# Edits to a minibinder against a Spongiibacter DUF2288 protein

The target was a DUF2288 domain-containing protein from Spongiibacter.

Target sequence: MTDPQESDELLTKLNRETAKIPWEELQRFYAQGAVLEVSPKLDLVAVAAGMANDDTQTISPLLTSGQLGRVDTESAQKWTQEQASLWAVVVAPWVLVQTHRDLD

Starting binder sequence: QKISEYLFYLIFAALNASPSMSREEIREEFRRMMEENAKDAAELAERLRRRRREREERRRRRRRRR

Predicted structure:
Amino acid sequence: MTDPQESDELLTKLNRETAKIPWEELQRFYAQGAVLEVSPKLDLVAVAAGMANDDTQTISPLLTSGQLGRVDTESAQKWTQEQASLWAVVVAPWVLVQTHRDLD
Amino acid sequence: QKISEYLFYLIFAALNASPSMSREEIREEFRRMMEENAKDAAELAERLRRRRREREERRRRRRRRR
Repeated sequence: MTDPQESDELLTKLNRETAKIPWEELQRFYAQGAVLEVSPKLDLVAVAAGMANDDTQTISPLLTSGQLGRVDTESAQKWTQEQASLWAVVVAPWVLVQTHRDLD
Repeated sequence: QKISEYLFYLIFAALNASPSMSREEIREEFRRMMEENAKDAAELAERLRRRRREREERRRRRRRRR
């Protein structure tokens, strides 16, 4: 189990490495199968930290429920057509992405 | 880190492996992806850090406008 202080430092680091980026810049990673979509209900940085910390108990249920999963072809085609930008963070070899609607 | 490798293997297996693949074939494909992705992933992480920093600088300038 990861020390809570190390986990807090990791969250800070990952947050500083999380930004909005055009989908076009992520397409090569998608072709390699390295892009994972994170449900908009989840905290992208927290999921990234769980992956980096090997937190199987937290991450495995997300995979099973589909809250963390591959980007399907329909979504990739839509984002390409719309020239979408997504929130992204790298937990090598994975690129975690999250769509965010600009609605209030 | 060696512990991160196990969870990443599980993710790869859950999402990318075909039913006909042995455990060793899955491990080899995952290791190949890690090796091919390493340089590109590091470059992307740097781009994301830069984009984050630039956004924070723009926010600071907006708060200081006269």

All structures were predicted, and the binding outcomes were computed from them rather than measured.

1. In mutant I3L+I11E, the edits replaced binder Ile3, a loop residue with no stable contact, and Ile11, which lay against target Leu36, Met51, Leu63 and Trp94 from the first helix. The pair was predicted to be tolerated, without gain, and was not kept. The binder shifted: Leu3 reached target Asp54 and Ile59, and Glu11 formed a salt bridge with target Arg70. These contacts may have offset the lost hydrophobic packing.

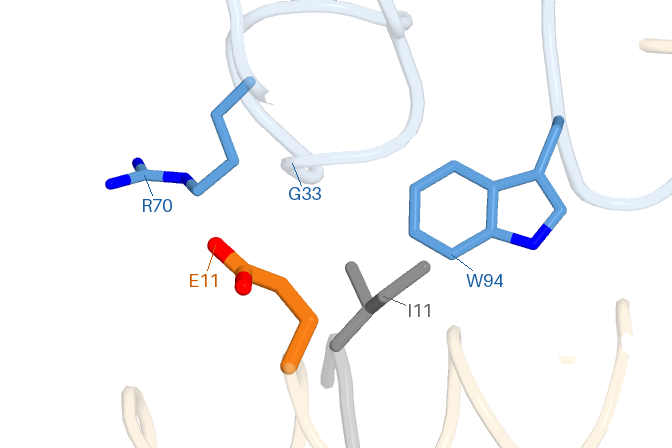
I11E near target Gly33, Arg70 and Trp94, with the old binder laid onto the new pose, the old side chain gray, the new one orange and target residues blue. The close-ups each come from a single predicted structure, whose polar contacts are dashed; a bond that most other predictions lack is treated as absent in the text.

2. N37L+R55Q altered the second helix, where Asn37 hydrogen-bonded to target Gln32 and Arg55 grazed target Trp87. The mutant ranked higher and became the best design so far. Leu37 packed against target Phe29, Gln32 and Pro93, while Gln55 bonded to the target's Lys20 backbone. Leucine probably suited the nonpolar rings nearby, although either edit could have supplied the gain.

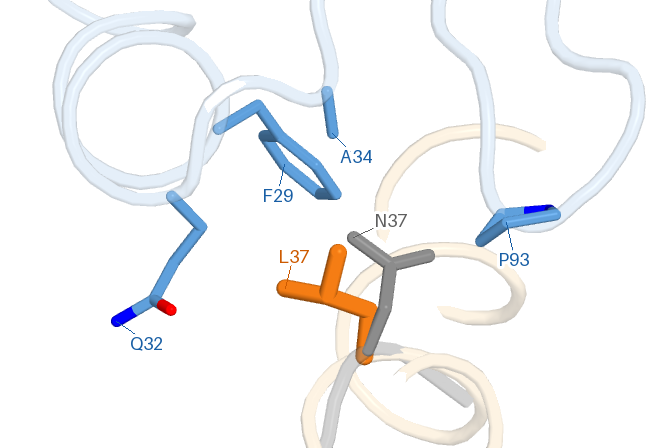
N37L with target Phe29, Gln32, Ala34 and Pro93.

3. R49H+R51W replaced two second-helix arginines: Arg49, paired with target Glu17, and Arg51, which touched target Ile21 and hydrogen-bonded to the Lys20 backbone. The mutant was predicted to bind worse. His49 barely reached the target, and Trp51 lay on target Ile21 and Pro22 without the hydrogen bond. The added packing may not have repaid the lost polar contacts.

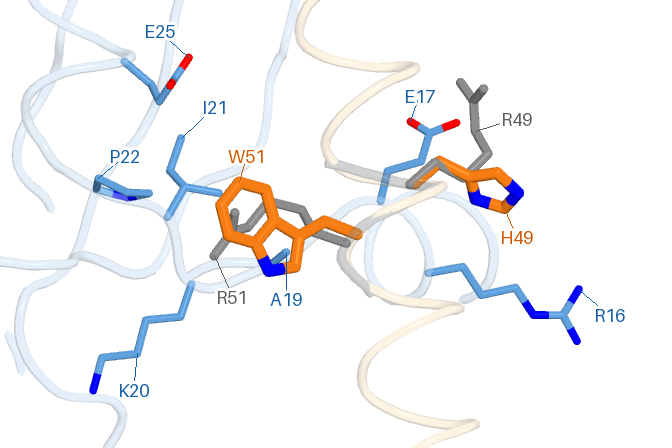
R49H+R51W with target Arg16, Glu17, Lys20, Ile21 and Pro22.

4. M33I+R51W again removed binder Arg51 from target Lys20 and Ile21, and also replaced Met33, a second-helix contact for target Ala34 and Pro93. It ranked far lower than the best design so far. The pose moved, Trp51 again met target Ile21 and Pro22, and Ile33 held no lasting contact. The larger drop suggested that short, branched isoleucine could not match methionine's reach.

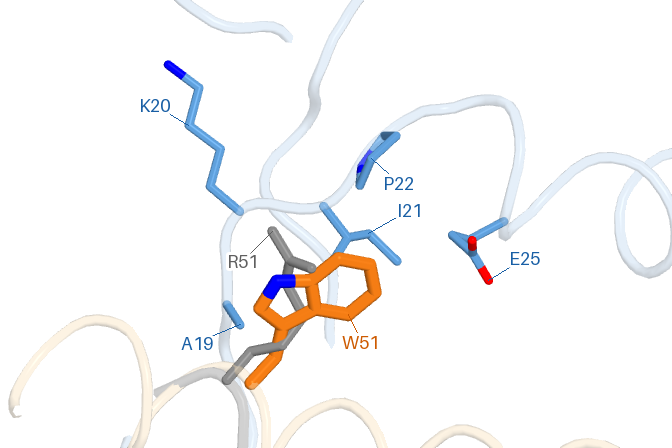
R51W with target Ala19, Lys20, Ile21, Pro22 and Glu25.

5. I11E+L15A changed two first-helix residues that shared target Leu36 and Trp94; Ile11 also touched target Leu63, and Leu15 target Gly69 and Arg70. The combination was computed to be unfavorable. In a shifted pose, Glu11 paired with target Arg70 and Ala15 lost touch with the target. Since Glu11 had been tolerated earlier, losing both hydrophobic side chains was the likelier problem.

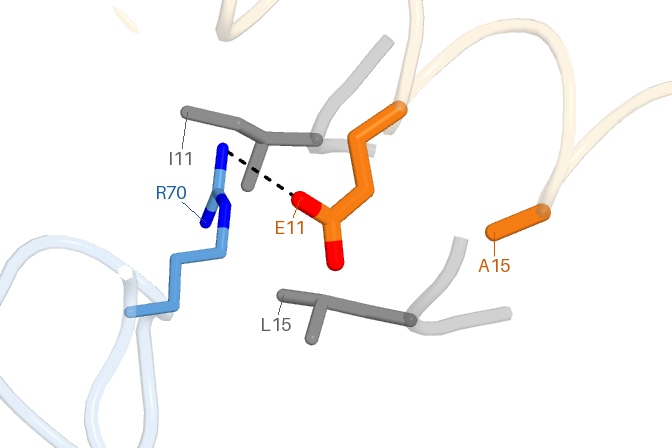
I11E+L15A near target Arg70, with the old binder laid onto the new pose.

6. Mutant Y6L+L7Y swapped neighbors in the first helix: Tyr6, resting on target Thr56, and Leu7, on target Met51 and Ile59. The swap was predicted to be damaging. Leu6 had no steady partner, and Tyr7 lay against target Asp54 and Thr56 instead. The rigid ring probably fitted the hydrophobic site less well than leucine.

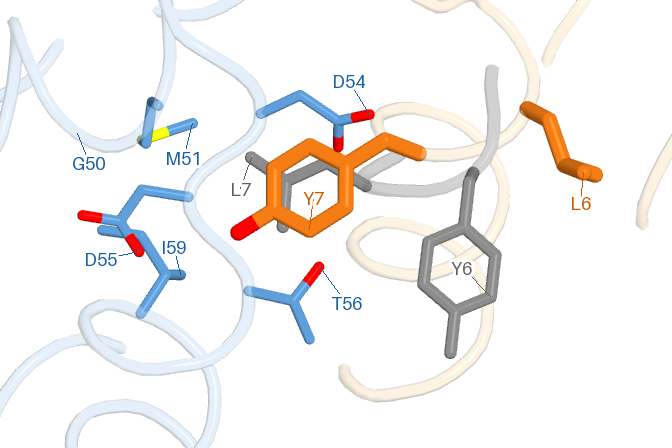
Y6L+L7Y with target Met51, Asp54, Thr56 and Ile59.

7. M34F+L37Y put aromatic rings in place of binder Met34, which touched target Ala92 and Pro93, and Leu37, which touched target Phe29, Gln32 and Pro93. This mutant ranked lower. Phe34 kept methionine's partners, whereas Tyr37 bonded to the target's Gln32 backbone and traded Phe29 and Pro93 for Ala34. That trade was a plausible cause, though neither edit was tested alone.

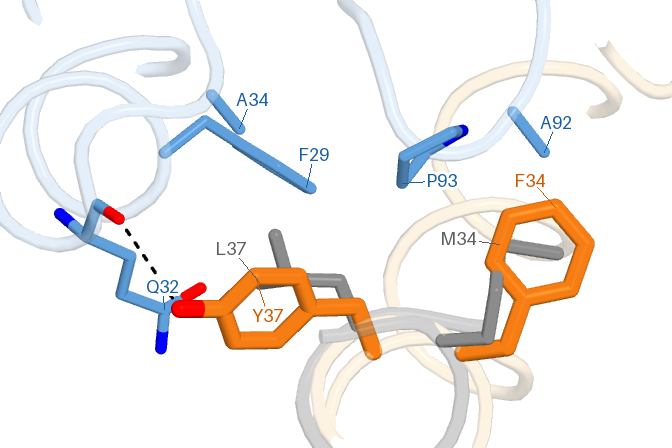
M34F+L37Y with target Phe29, Gln32, Ala34, Ala92 and Pro93.

8. L15W+L48S edited both helices. Binder Leu15 had contacted target Leu36, Gly69, Arg70 and Trp94, and Leu48 had sat among target Ala19, Ile21, Ala88 and Val89. Predicted binding was much worse. Trp15 gained target Gly33 but left Leu36 and Gly69, while Ser48 touched only target Glu17. Small, polar serine probably left a hydrophobic patch uncovered, and tryptophan's bulk may have added to the cost.

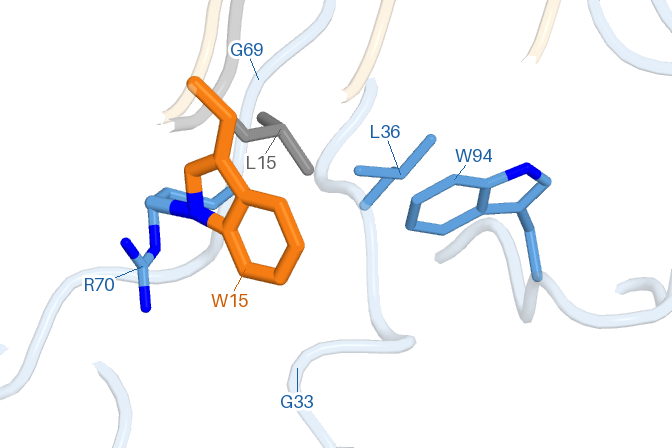
L15W with target Gly33, Leu36, Gly69, Arg70 and Trp94.

9. L44S+L48F replaced binder Leu44, nestled against target Leu26, Phe29, Val90 and Val95, and Leu48, a turn away by target Ile21 and Val89. The edits were computed to be strongly unfavorable. No reliable pose emerged, so new contacts could not be assigned. Serine may have underfilled one hydrophobic site while phenylalanine crowded the next.

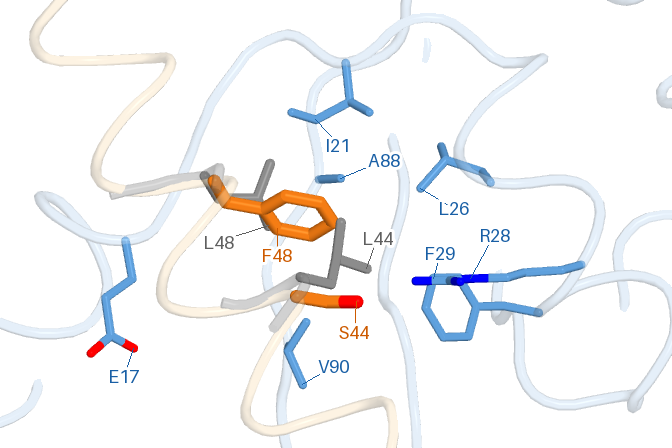
L44S+L48F with target Ile21, Leu26, Phe29, Ala88 and Val90.

10. I11W+R47H changed binder Ile11, which lay on target Leu36, Leu63 and Trp94, and Arg47, the salt-bridge partner of target Glu25. The mutant ranked lower. The binder shifted, with Trp11 bonding to the target's Gln32 backbone and His47 making only a hydrogen bond to Glu25. Both an oversized ring and a lost charge pair could have contributed.

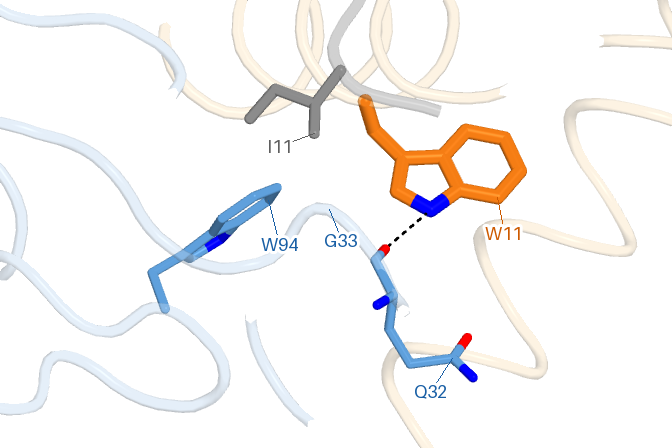
I11W near target Gln32, Gly33 and Trp94, with the old binder laid onto the new pose.

11. K2F+L37M replaced Lys2, a loop residue that skimmed target Ala52, Val91 and Ala92, and Leu37, seated on target Phe29, Gln32 and Pro93. It was predicted to bind worse. Phe2 met target Ala92, and Met37 exchanged target Pro93 for Ala34, as tyrosine had. That exchange may have mattered, as may repulsion between binder Arg47 and target Arg28, now close together.

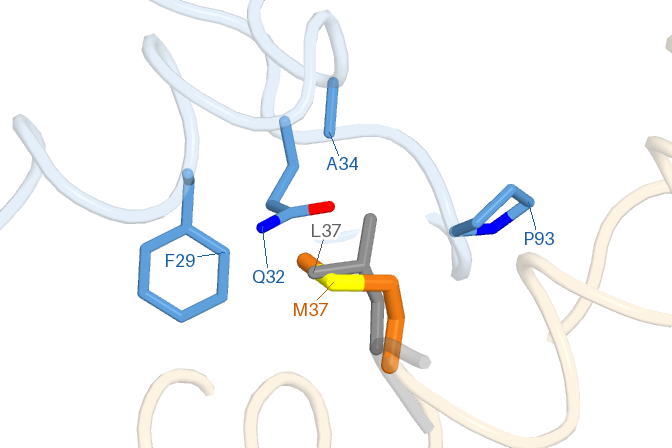
L37M with target Phe29, Gln32, Ala34 and Pro93.

12. D40Q+R51I removed two second-helix charges. Asp40 had paired with target Arg28 beside Phe29, and Arg51 had engaged target Lys20 and Ile21. The edits were predicted to be damaging. In an altered pose, Gln40 hydrogen-bonded to target Gln32 and Ile51 touched target Ala19 and Ile21. These contacts apparently did not make up for the salt bridge and backbone hydrogen bond.

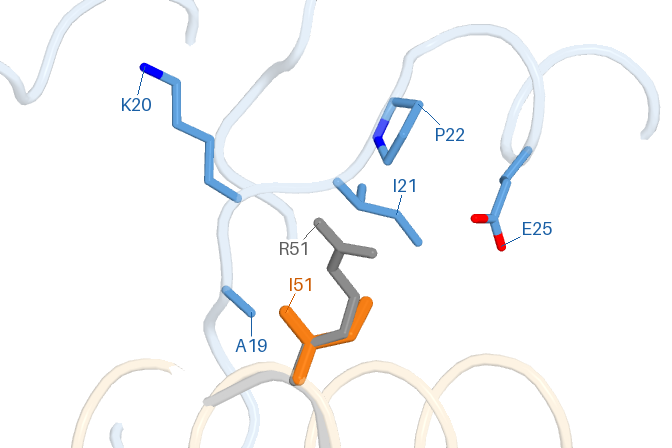
R51I with target Ala19, Lys20, Ile21, Pro22 and Glu25.

13. L7M+R49A replaced binder Leu7, which touched target Met51 and Ile59, and Arg49, which formed a salt bridge with target Glu17. The mutant was predicted to bind better and became the best design so far. Met7 kept leucine's partners and added target Asp54, Asp55 and Thr56; nearby, binder Leu10 gained target Leu63, and Ile11 gained target Met51. Ala49 made little contact. Flexible methionine may have seated the first helix better, although its effect was not isolated.

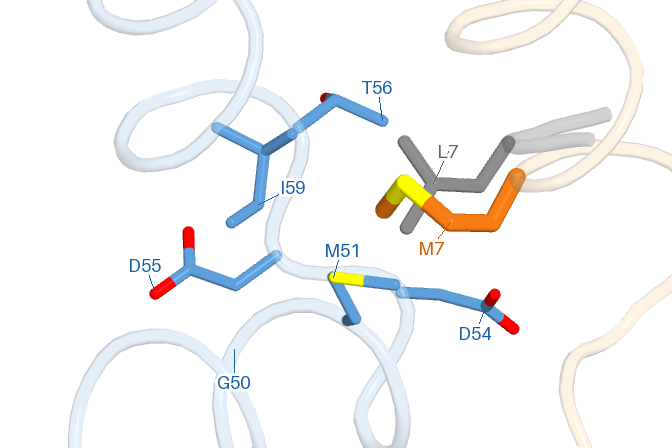
L7M with target Met51, Asp54, Asp55, Thr56 and Ile59.

14. K2I+I3V altered the binder's N-terminal loop. Lys2 brushed target Val91 and Ala92, while Ile3 by now lay on target Pro93 and Trp94 and made a backbone hydrogen bond with Ala92. The ranking was essentially unchanged, and the edits were not kept. Ile2 stayed peripheral, and Val3 packed against target Met51, Val91 and Trp94. The backbone bond survived, which may explain the tolerance.

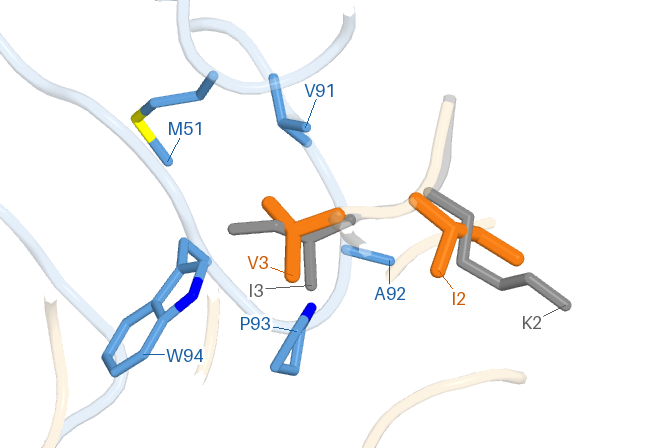
K2I+I3V with target Met51, Val91, Ala92, Pro93 and Trp94.

15. D40P+R58P placed prolines in the second helix at Asp40, which touched target Phe29 and paired with Arg28, and at Arg58, which had no stable contact. The result was computed to be unfavorable. Pro40 kept the packing but not the salt bridge, and Pro58 remained out of contact. Besides the lost charge, either proline may have strained the helix, since proline lacks a backbone amide hydrogen.

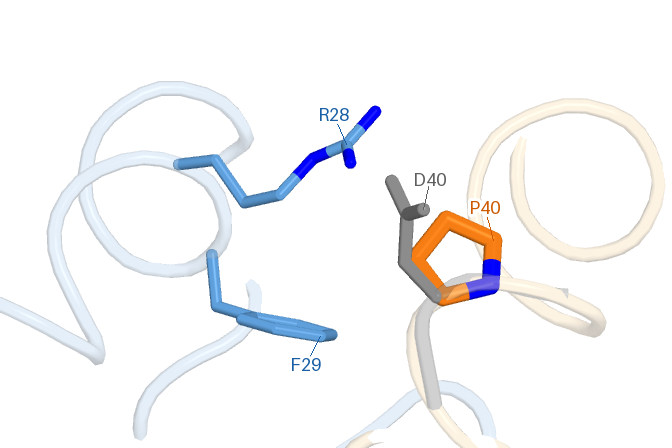
D40P with target Arg28 and Phe29.

16. Q1S+I3V shortened binder Gln1, which touched target Leu10, Leu14 and Ala52, and Ile3, which touched target Pro93 and Trp94. The pair was predicted to be tolerated but brought no advance. Ser1 lost the packing, Val3 met target Met51 and Trp94, and both kept their backbone bonds to target Ala92. The loop seemed to depend more on its backbone than on these side chains.

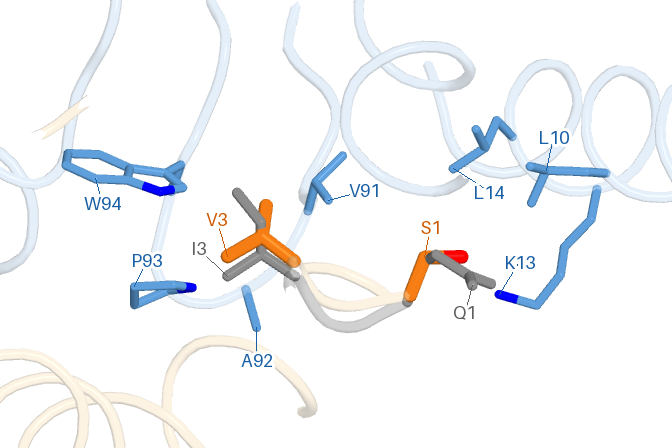
Q1S+I3V with target Leu10, Leu14, Ala92, Pro93 and Trp94.

The best design overall was mutant 13, carrying N37L+R55Q and L7M+R49A. It ranked far higher than the starting binder, and its interface was predicted with confidence.

Final binder sequence: QKISEYMFYLIFAALNASPSMSREEIREEFRRMMEELAKDAAELAERLARRRREQEERRRRRRRRR

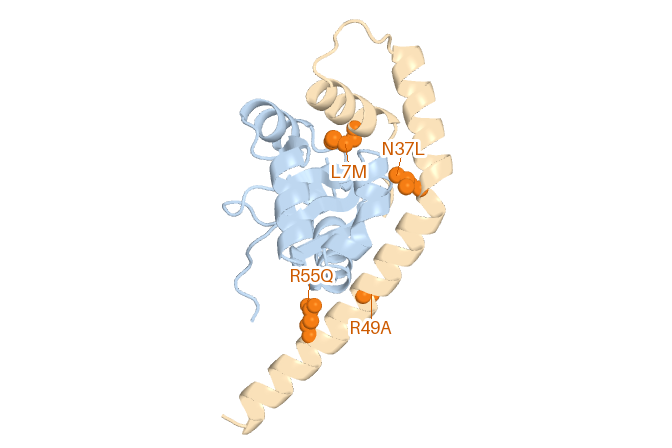
The final complex, with the target pale blue, the binder pale orange and side chains that differ from the start shown as orange spheres.

The predictions favored aliphatic side chains along both binder helices. On the first, Met7, Ile11 and Leu15 covered target Leu36, Met51, Ile59, Leu63 and Trp94. On the second, Met33, Met34 and Leu37 gathered around target Pro93, while Leu44 and Leu48 covered the patches around target Leu26 and Ile21. The favored designs also kept binder Asp40 and Arg47 opposite target Arg28 and Glu25, and Arg51 and Arg52 as hydrogen-bond donors to the target backbone. The Arg49 salt bridge was dispensable, and binder positions 1 and 3 accepted smaller residues while their backbone bonds held.

Because edits came in pairs, single assignments remained inferences. With that caution, the predictions disfavored aromatic rings at binder positions 7, 11, 15, 37, 48 and 51, small residues in place of the leucines at 15, 44 and 48, loss of the polar contacts at 40, 47 and 51, and proline within the second helix.